# Side-chain replacements in a minibinder for a sterol-binding protein

The target, a sterol-binding protein from a Pseudonocardiales bacterium: MADIDGIDPRTVSPEEFARLIKHASPEQLDAVLDDPLRRAAVLDGVFSRMAGQFRPENAPGRDSAIHWRITGSPNGDDVYETWITGARGSSTPPGSTPPGSTPQCSTSKEPSHDPRLTLTMAADQFLALVSGNSAPTMMFITGKVKLDGDIGFAANLTKIFDMPQA

The starting binder: SLEDEFEELAENADDEKEAEEIIEKKIKAIRKQEKKKPPEDREESRKFLEELLKFLRELREYLKKKRKQ

Modelled complex:
């Protein structure tokens, strides 16, 4: 059983990921997240896994970009974009998803779309969210996440990405 | 716990009444935004509003009991 120091978000089961995040001490999390290379590896792995857990049946109705701004890096915030093609599709502008196409999800570290929603939170809070140890609604109420844009859309993220339930 | 969540909210506010007002302002802002959205986008937000309203009701009950002790 790997501890948090050896975690690989791309391969660990959702249940084990949730357990590791829940039981990690603040010192263990800080050790991983304060190291720029380990932080980047963890965040890249989590976003890759999250896109792979995308549920097309739970896609939003329209094409939606989500910007995830992860704070706490000495080099500035890490920004990831998840781009989801909508269930209804669109014929405008050119390059939009045709109606009737199966929704798709991709991740980029170079955002290229205007966001429907931007979430801003610390890295440890992001890990709690995606591991099912925190809910978006409670993070919003307690100020752990800042939401900009279509705030109400945030409640759908857990089922869109099949995040573990806390 | 729910009590832990209420206490965490109080850390972001000067007092318990202000904690309630923080949630009320968030609900009001979301409702204002929802009125401007196409109907098809509003359905995706309904669950979020329901969760916030439920939390607000529970907070009000918690505060009511605390004041009577």
């Amino acid at each position: 059983m790997a501890d948090i120091d050896g975690i690989d978000p791309r391969t660990v089961s959702p249940e084990e990921f949730a357990r590791l995040i829940k039981h990690a001490s603040p010192e263990q999390l800080d050790a991983v997240l304060d190291d720029p290379l380990r932080r980047a590896a963890v965040l890249d792995g989590v976003f890759s896994r999250m896109a792979g857990q995308f549920r097309p049946e739970n896609a939003p109705g329209r094409d939606s970009a989500i910007h995830w701004r992860i704070t706490g890096s000495p080099n500035g915030d890490d920004v990831y974009e998840t781009w989801i093609t909508g269930a209804r599709g669109s014929s405008t502008p050119p390059g939009s998803t045709p109606p009737g196409s199966t929704p798709q999800c991709s991740t980029s570290k170079e955002p290229s779309h205007d966001p429907r929603l931007t979430l801003t939170m610390a890295a440890d809070q992001f890990l709690a969210l995606v591991s099912g140890n925190s809910a978006p609604t409670m993070m919003f109420i307690t100020g752990k996440v800042k939401l900009d844009g279509d705030i109400g859309f945030a409640a759908n993220l857990t089922k869109i990405f099949d995040m573990p339930q806390a | 716990s729910l009590e832990d969540e209420f206490e965490e909210l109080a850390e972001n506010a000067d007092d318990e009444k202000e904690a309630e007002e923080i949630i009320e302002k968030k609900i009001k802002a979301i409702r204002k935004q929802e009125k401007k959205k196409p109907p098809e986008d509003r359905e995706e937000s309904r669950k979020f509003l329901e969760e916030l309203l439920k939390f607000l009701r529970e907070l009000r009950e918690y505060l009511k009991k605390k004041r009577k002790q």

The target's site includes helical residues T137, M138, F140, I141 and I151 through N156, strand residue L147, and the charged loop residues R116, K144 and D150. All structures and binding effects here are computed, and none is measured. Each mutant carries replacements in the binder and is compared with the parent, the best design so far.

## K26N+E40K

Binder K26, in helix 2, rests against target F140 and I141, while loop residue E40 touches target R88. Is K26N+E40K predicted to bind better, worse or equally well?

Far worse, with no reliable pose. Asparagine may be too short to cover the hydrophobic pair, and lysine may repel the target's arginine.

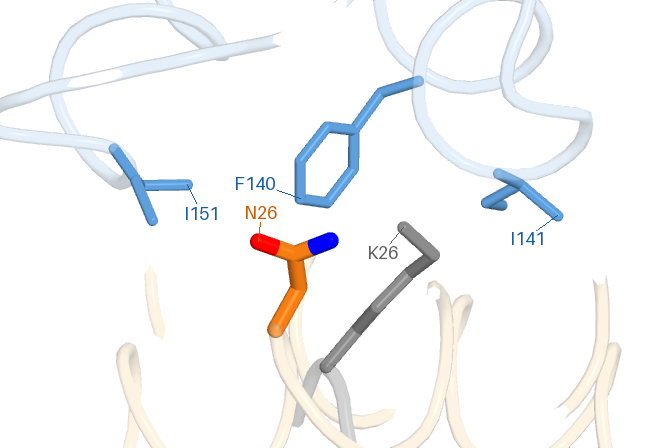
K26N beside target F140, I141 and I151, with the old side chain gray, the new one orange and target residues blue. These views use one predicted model apiece and draw its polar contacts as dashes; some don't hold up in repeat predictions, and the text doesn't count them.

## E44D+S45A

In binder helix 3, E44 forms a salt bridge with target R116 and contacts P60, G61 and N156, while S45 meets target G152. Would E44D+S45A improve predicted binding?

No, it is a lateral move. D44 keeps the bridge and hydrogen-bonds to target N156 but sits near the like-charged D150, and A45 only grazes target G152. Gains and losses may cancel.

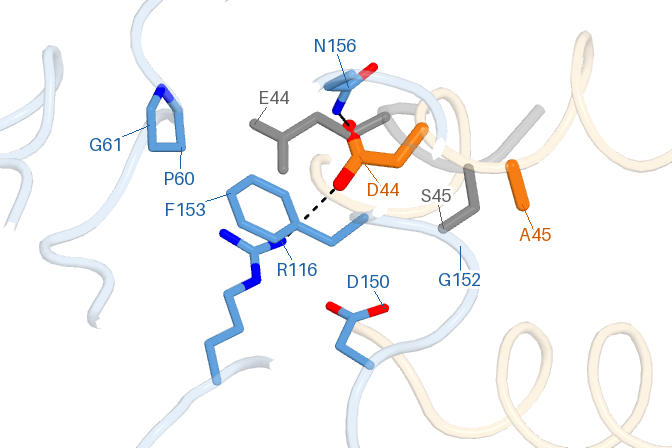
E44D+S45A with target R116, D150, G152 and N156.

## I23V+F55I

Binder I23, in helix 2, touches target I141, and F55, in helix 3, covers target M138 and I141. Is I23V+F55I good or bad for predicted binding?

Good, and this mutant becomes the parent. V23 only brushes target I141, but I55 keeps both contacts and adds target T137. Binder F6 also reaches target M138. Smaller hydrophobic side chains may let the helices settle more comfortably.

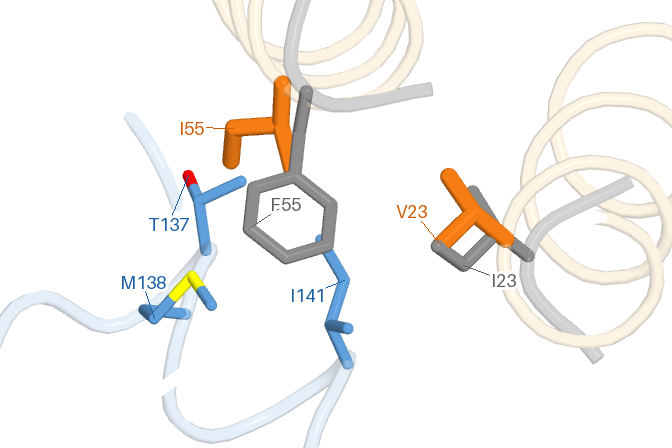
I23V+F55I with target T137, M138 and I141.

## D41I+K47R

Binder loop residue D41 pairs with target R62 and R116, while K47, in helix 3, skims target A155 and K159. How does D41I+K47R compare with the parent?

It is predicted to bind worse. Neither new side chain holds a steady contact. Isoleucine cannot form the lost salt bridges, a plausible cause, though binder R47 may contribute.

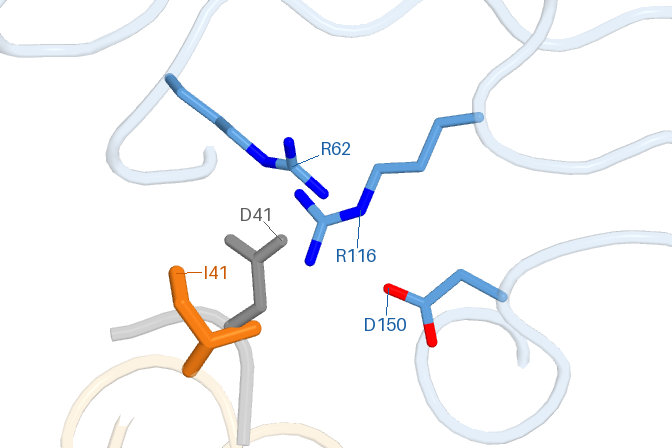
D41I with target R62, R116 and D150.

## E44L+E51A

Binder E44 bridges to target R116, and E51, also in helix 3, hydrogen-bonds to target T137. Would switching to E44L+E51A be an improvement?

No, predicted binding stays about level. L44 lies against target G152, and A51 hardly reaches target T137. Binder E43 takes over the bridge to target R116, which may cushion the loss.

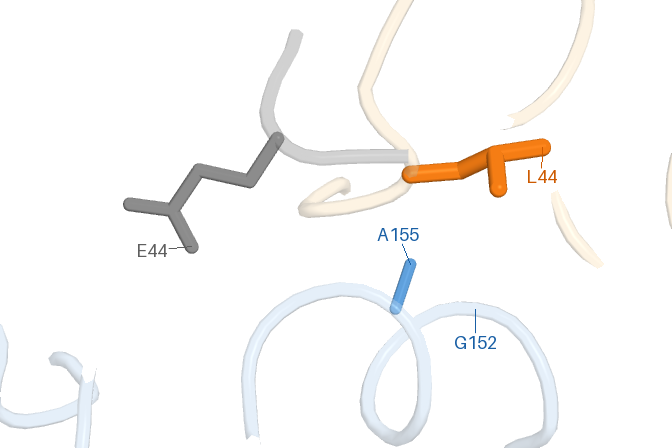
E44L with target G152 and A155, the parent overlaid on the mutant's pose.

## E44S+L52R

Binder E44 pairs with target R116, and L52, in helix 3, sits against target T137 and I141. Does E44S+L52R help or hurt predicted binding?

It hurts greatly, leaving no dependable pose. Since the preceding mutant tolerates losing E44, suspicion falls on binder R52, which would push a long, charged side chain into a largely hydrophobic patch.

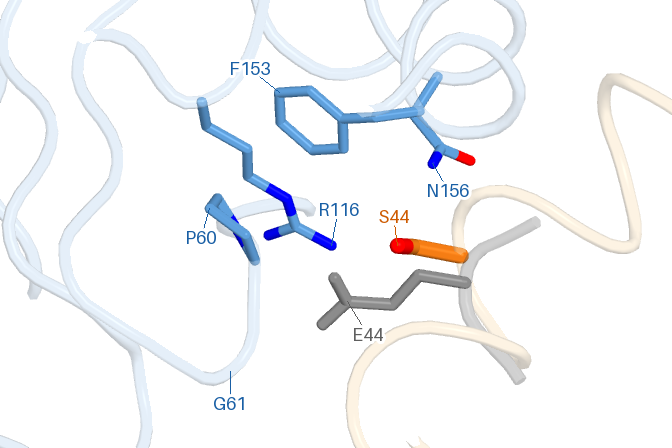
E44S overlaid on the parent's pose, with target P60, G61, R116 and N156.

## L9Q+K47T

Binder L9, in helix 1, touches target I141, and K47 lightly meets target A155 and K159. Is L9Q+K47T expected to be better, worse or equivalent?

Worse. Q9 merely grazes target T142, T47 has no stable partner, and binder E5 loses a salt bridge to target K144. Reduced hydrophobic cover may matter, but both mutants that replace K47 decline, so that lysine may count too.

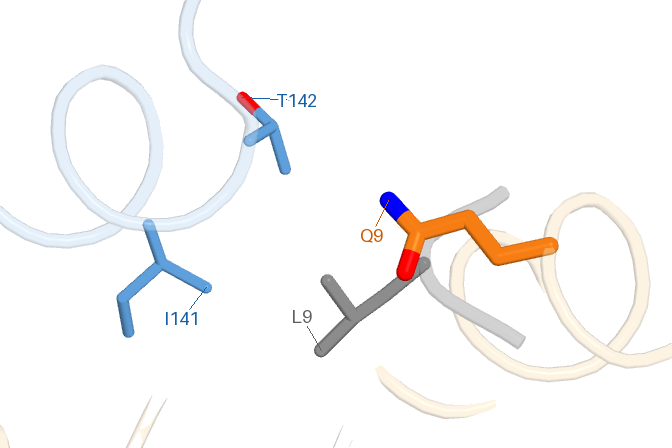
L9Q with target I141 and T142.

## E8D+F48L

Binder E8, in helix 1, pairs with target K144. F48, in helix 3, nestles among target T137, F140, I151, G152 and A155. Would E8D+F48L improve on the parent?

No, the prediction is about the same. D8 loses the bridge, and L48 retains only target I151. New contacts from binder Q33 and E44 may compensate, and leucine at least keeps the position hydrophobic.

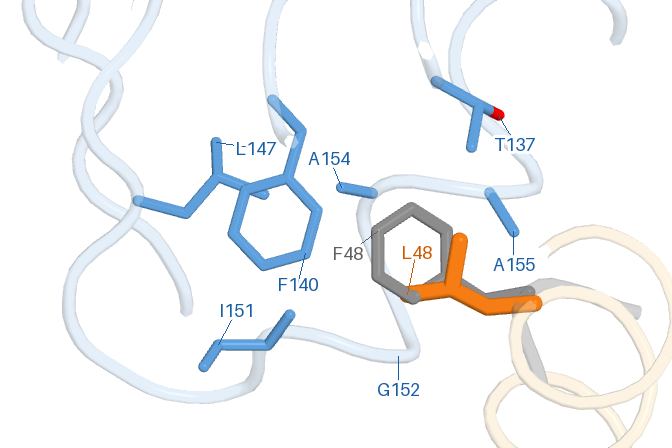
F48L with target T137, F140, I151 and A155.

## E44D+E51Q

Binder E44 reaches target P60, G61, R116 and N156, while E51 hydrogen-bonds to target T137. Is E44D+E51Q good or bad for modelled binding?

Good, and both replacements carry forward. D44 keeps the salt bridge, hydrogen-bonds to target N156 and fits against G152 and F153. Q51 rests on target T137. Because E44D makes no net difference alongside S45A, the uncharged glutamine may be the useful part, although no mutant isolates it.

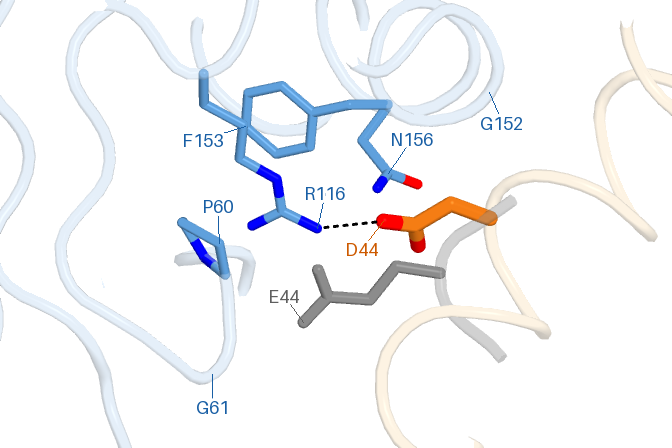
E44D with target R116, G152, F153 and N156.

## F6Y+F48R

Binder F6, in helix 1, touches target M138, and F48 occupies the pocket lined by target F140, L147, I151 and A155. Where does F6Y+F48R stand against the parent?

It is predicted to be far worse, and no convincing pose emerges. Burying arginine's charge in a nonpolar pocket is the likelier problem, though the added tyrosine hydroxyl cannot be cleared.

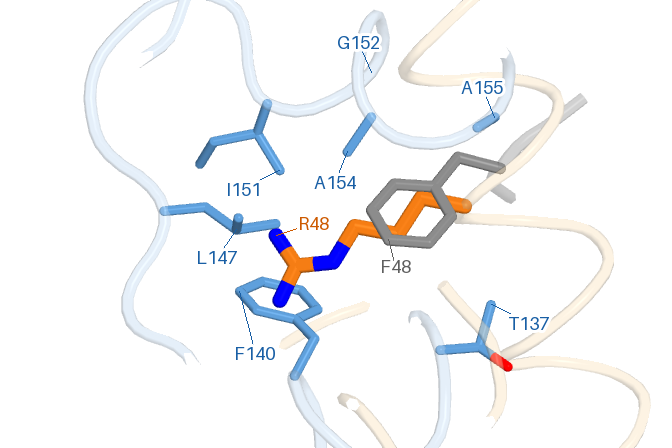
F48R overlaid on the parent's pose, with target F140, L147, I151 and A155.

## K26N+F48I

Binder K26 lies across target F140 and I141, and F48 fills the neighboring pocket. Would adopting K26N+F48I strengthen predicted binding?

No, it is a large setback. N26 keeps only target F140, I48 only target A155, and binder D44 loses its salt bridge. Leucine is tolerated at 48, so isoleucine's branching may fit poorly, or the cause may be K26N, now present in two severe declines.

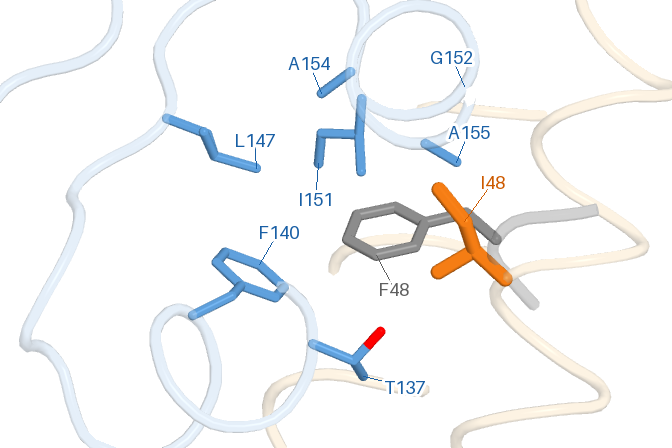
F48I with target F140, L147, I151 and A155.

## I22E+V23I

Binder I22 and V23, neighbors in helix 2, both touch target I141. Is I22E+V23I favorable or unfavorable in the model?

Unfavorable. I23 still meets target I141, but E22 makes no lasting contact. Trading a hydrophobic partner for a charge probably costs something, and the restored bulk at 23 may as well.

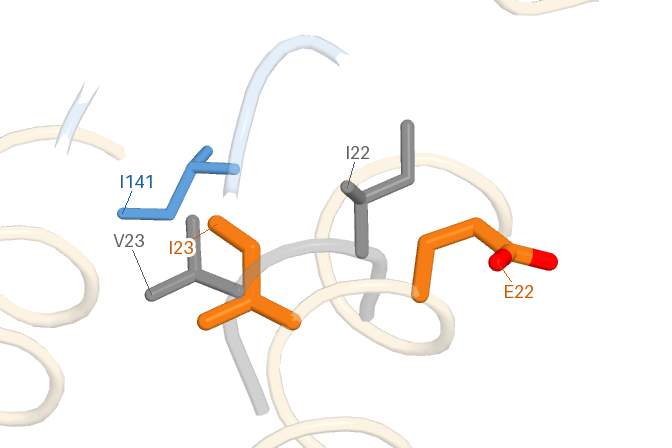
I22E+V23I with target I141.

## E5I+I55F

Binder E5, in helix 1, touches target M138, and I55 contacts target M138 and I141. Does E5I+I55F give a better, worse or equivalent binder?

A worse one, by prediction. Both positions keep their partners, yet binder L2 loses target M138, and binder I22 and V23 lose target I141. The larger ring may hold those neighbors away, though E5I could share the blame.

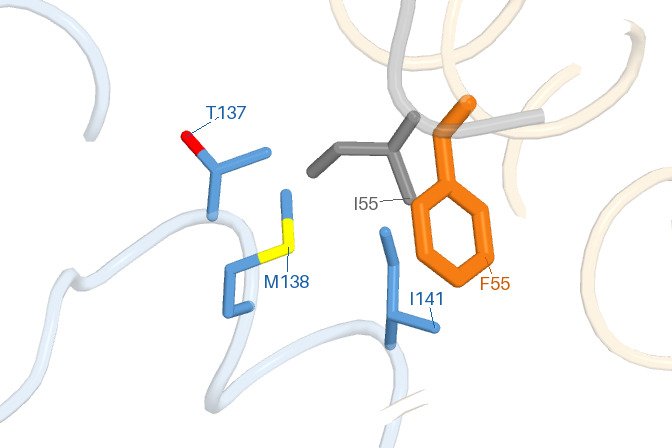
I55F with target T137, M138 and I141.

## A29I+L52N

Binder A29, in helix 2, has no steady target contact, while L52 lies against target T137 and I141. Would A29I+L52N be a step up?

Yes, predicted binding improves, making this the parent. I29 brushes target I151, and N52 lightly touches target T137, F140 and I141. Binder F48 gains target A154, and Q51 hydrogen-bonds to target T137. Compact, neutral asparagine may allow a shift that arginine would not, but the contacts do not clearly explain the gain.

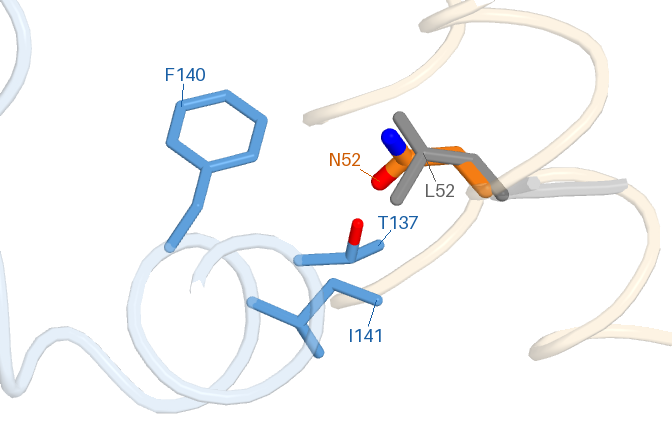
L52N with target T137, F140 and I141.

## I29V+D41N

Binder I29 just reaches target I151, and D41 now only skims target R62. Is I29V+D41N good or bad for predicted binding?

Very bad, with no trustworthy pose. Such faint contacts hardly account for it. Both mutants that remove the charge at binder 41 decline, so attraction to the target's nearby arginines may matter.

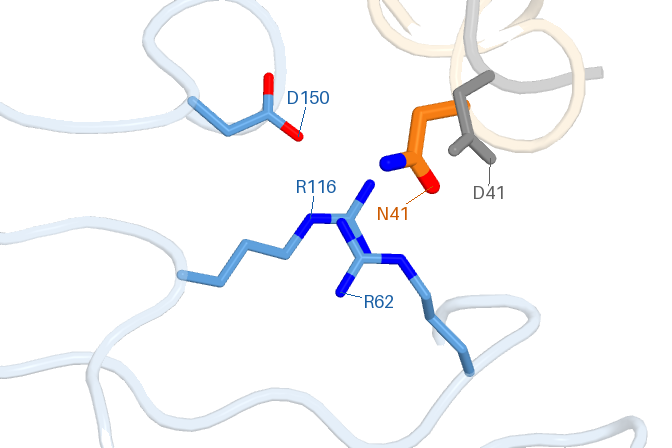
D41N overlaid on the parent's pose, with target R62, R116 and D150.

## E18A+I30V

In binder helix 2, E18 has no steady target partner, and I30 touches target F140. Is E18A+I30V predicted to be better, worse or equivalent?

Better, and both replacements are kept. A18 remains out of contact, V30 still meets target F140, and binder F48 regains target T137. Valine may leave the ring more room, while alanine may stabilize the helix.

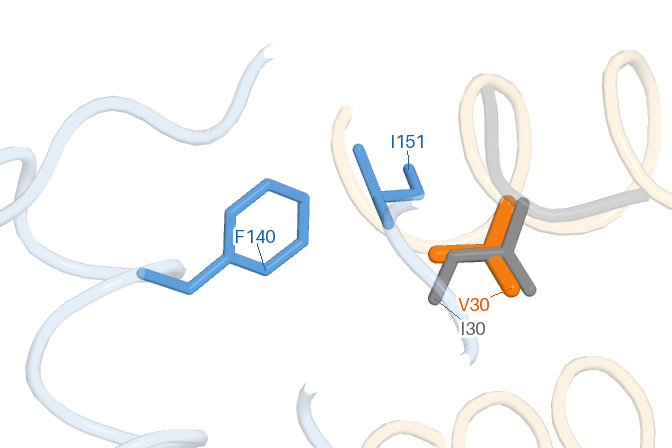
I30V with target F140 and I151.

## The resulting design

The best design carries E18A+I23V+A29I+I30V+E44D+E51Q+L52N+F55I. It is predicted to bind far better than the start, with a confidently modelled interface.

Its sequence: SLEDEFEELAENADDEKAAEEIVEKKIKIVRKQEKKKPPEDREDSRKFLEQNLKILRELREYLKKKRKQ

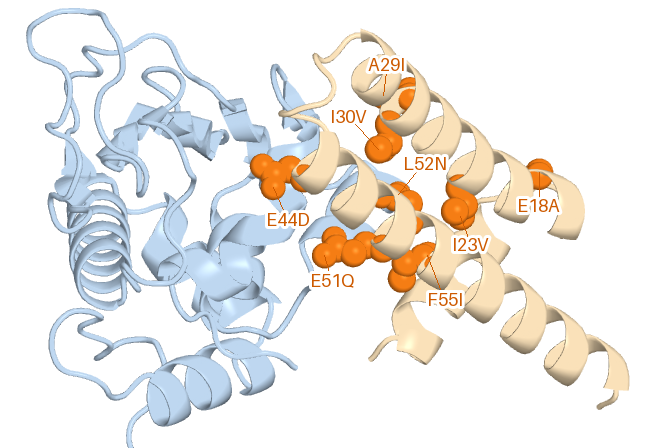
The final complex, with the target pale blue, the binder pale orange and side chains that differ from the start as orange spheres.

## What does this target want from a binder?

The predictions favor hydrophobic cover without excess bulk. Binder F48 fills the pocket around target F140, L147, I151 and A155, although leucine is tolerated. Compact V23, V30 and I55, together with F6 and the long K26, cover target M138, F140 and I141.

Around this patch, they favor neutral Q51 and N52 near target T137, an acid at binder 44 facing target R116, and retention of binder D41 and K47. Binder Q33 hydrogen-bonds to the target backbone, while binder E8 and K37 pair with target K144 and D150.

They disfavor arginine at binder 48 or 52, asparagine at 26, loss of the charge at 41, and polar replacements at 9 or 22. Every replacement comes paired with another, so each single-position preference remains an inference.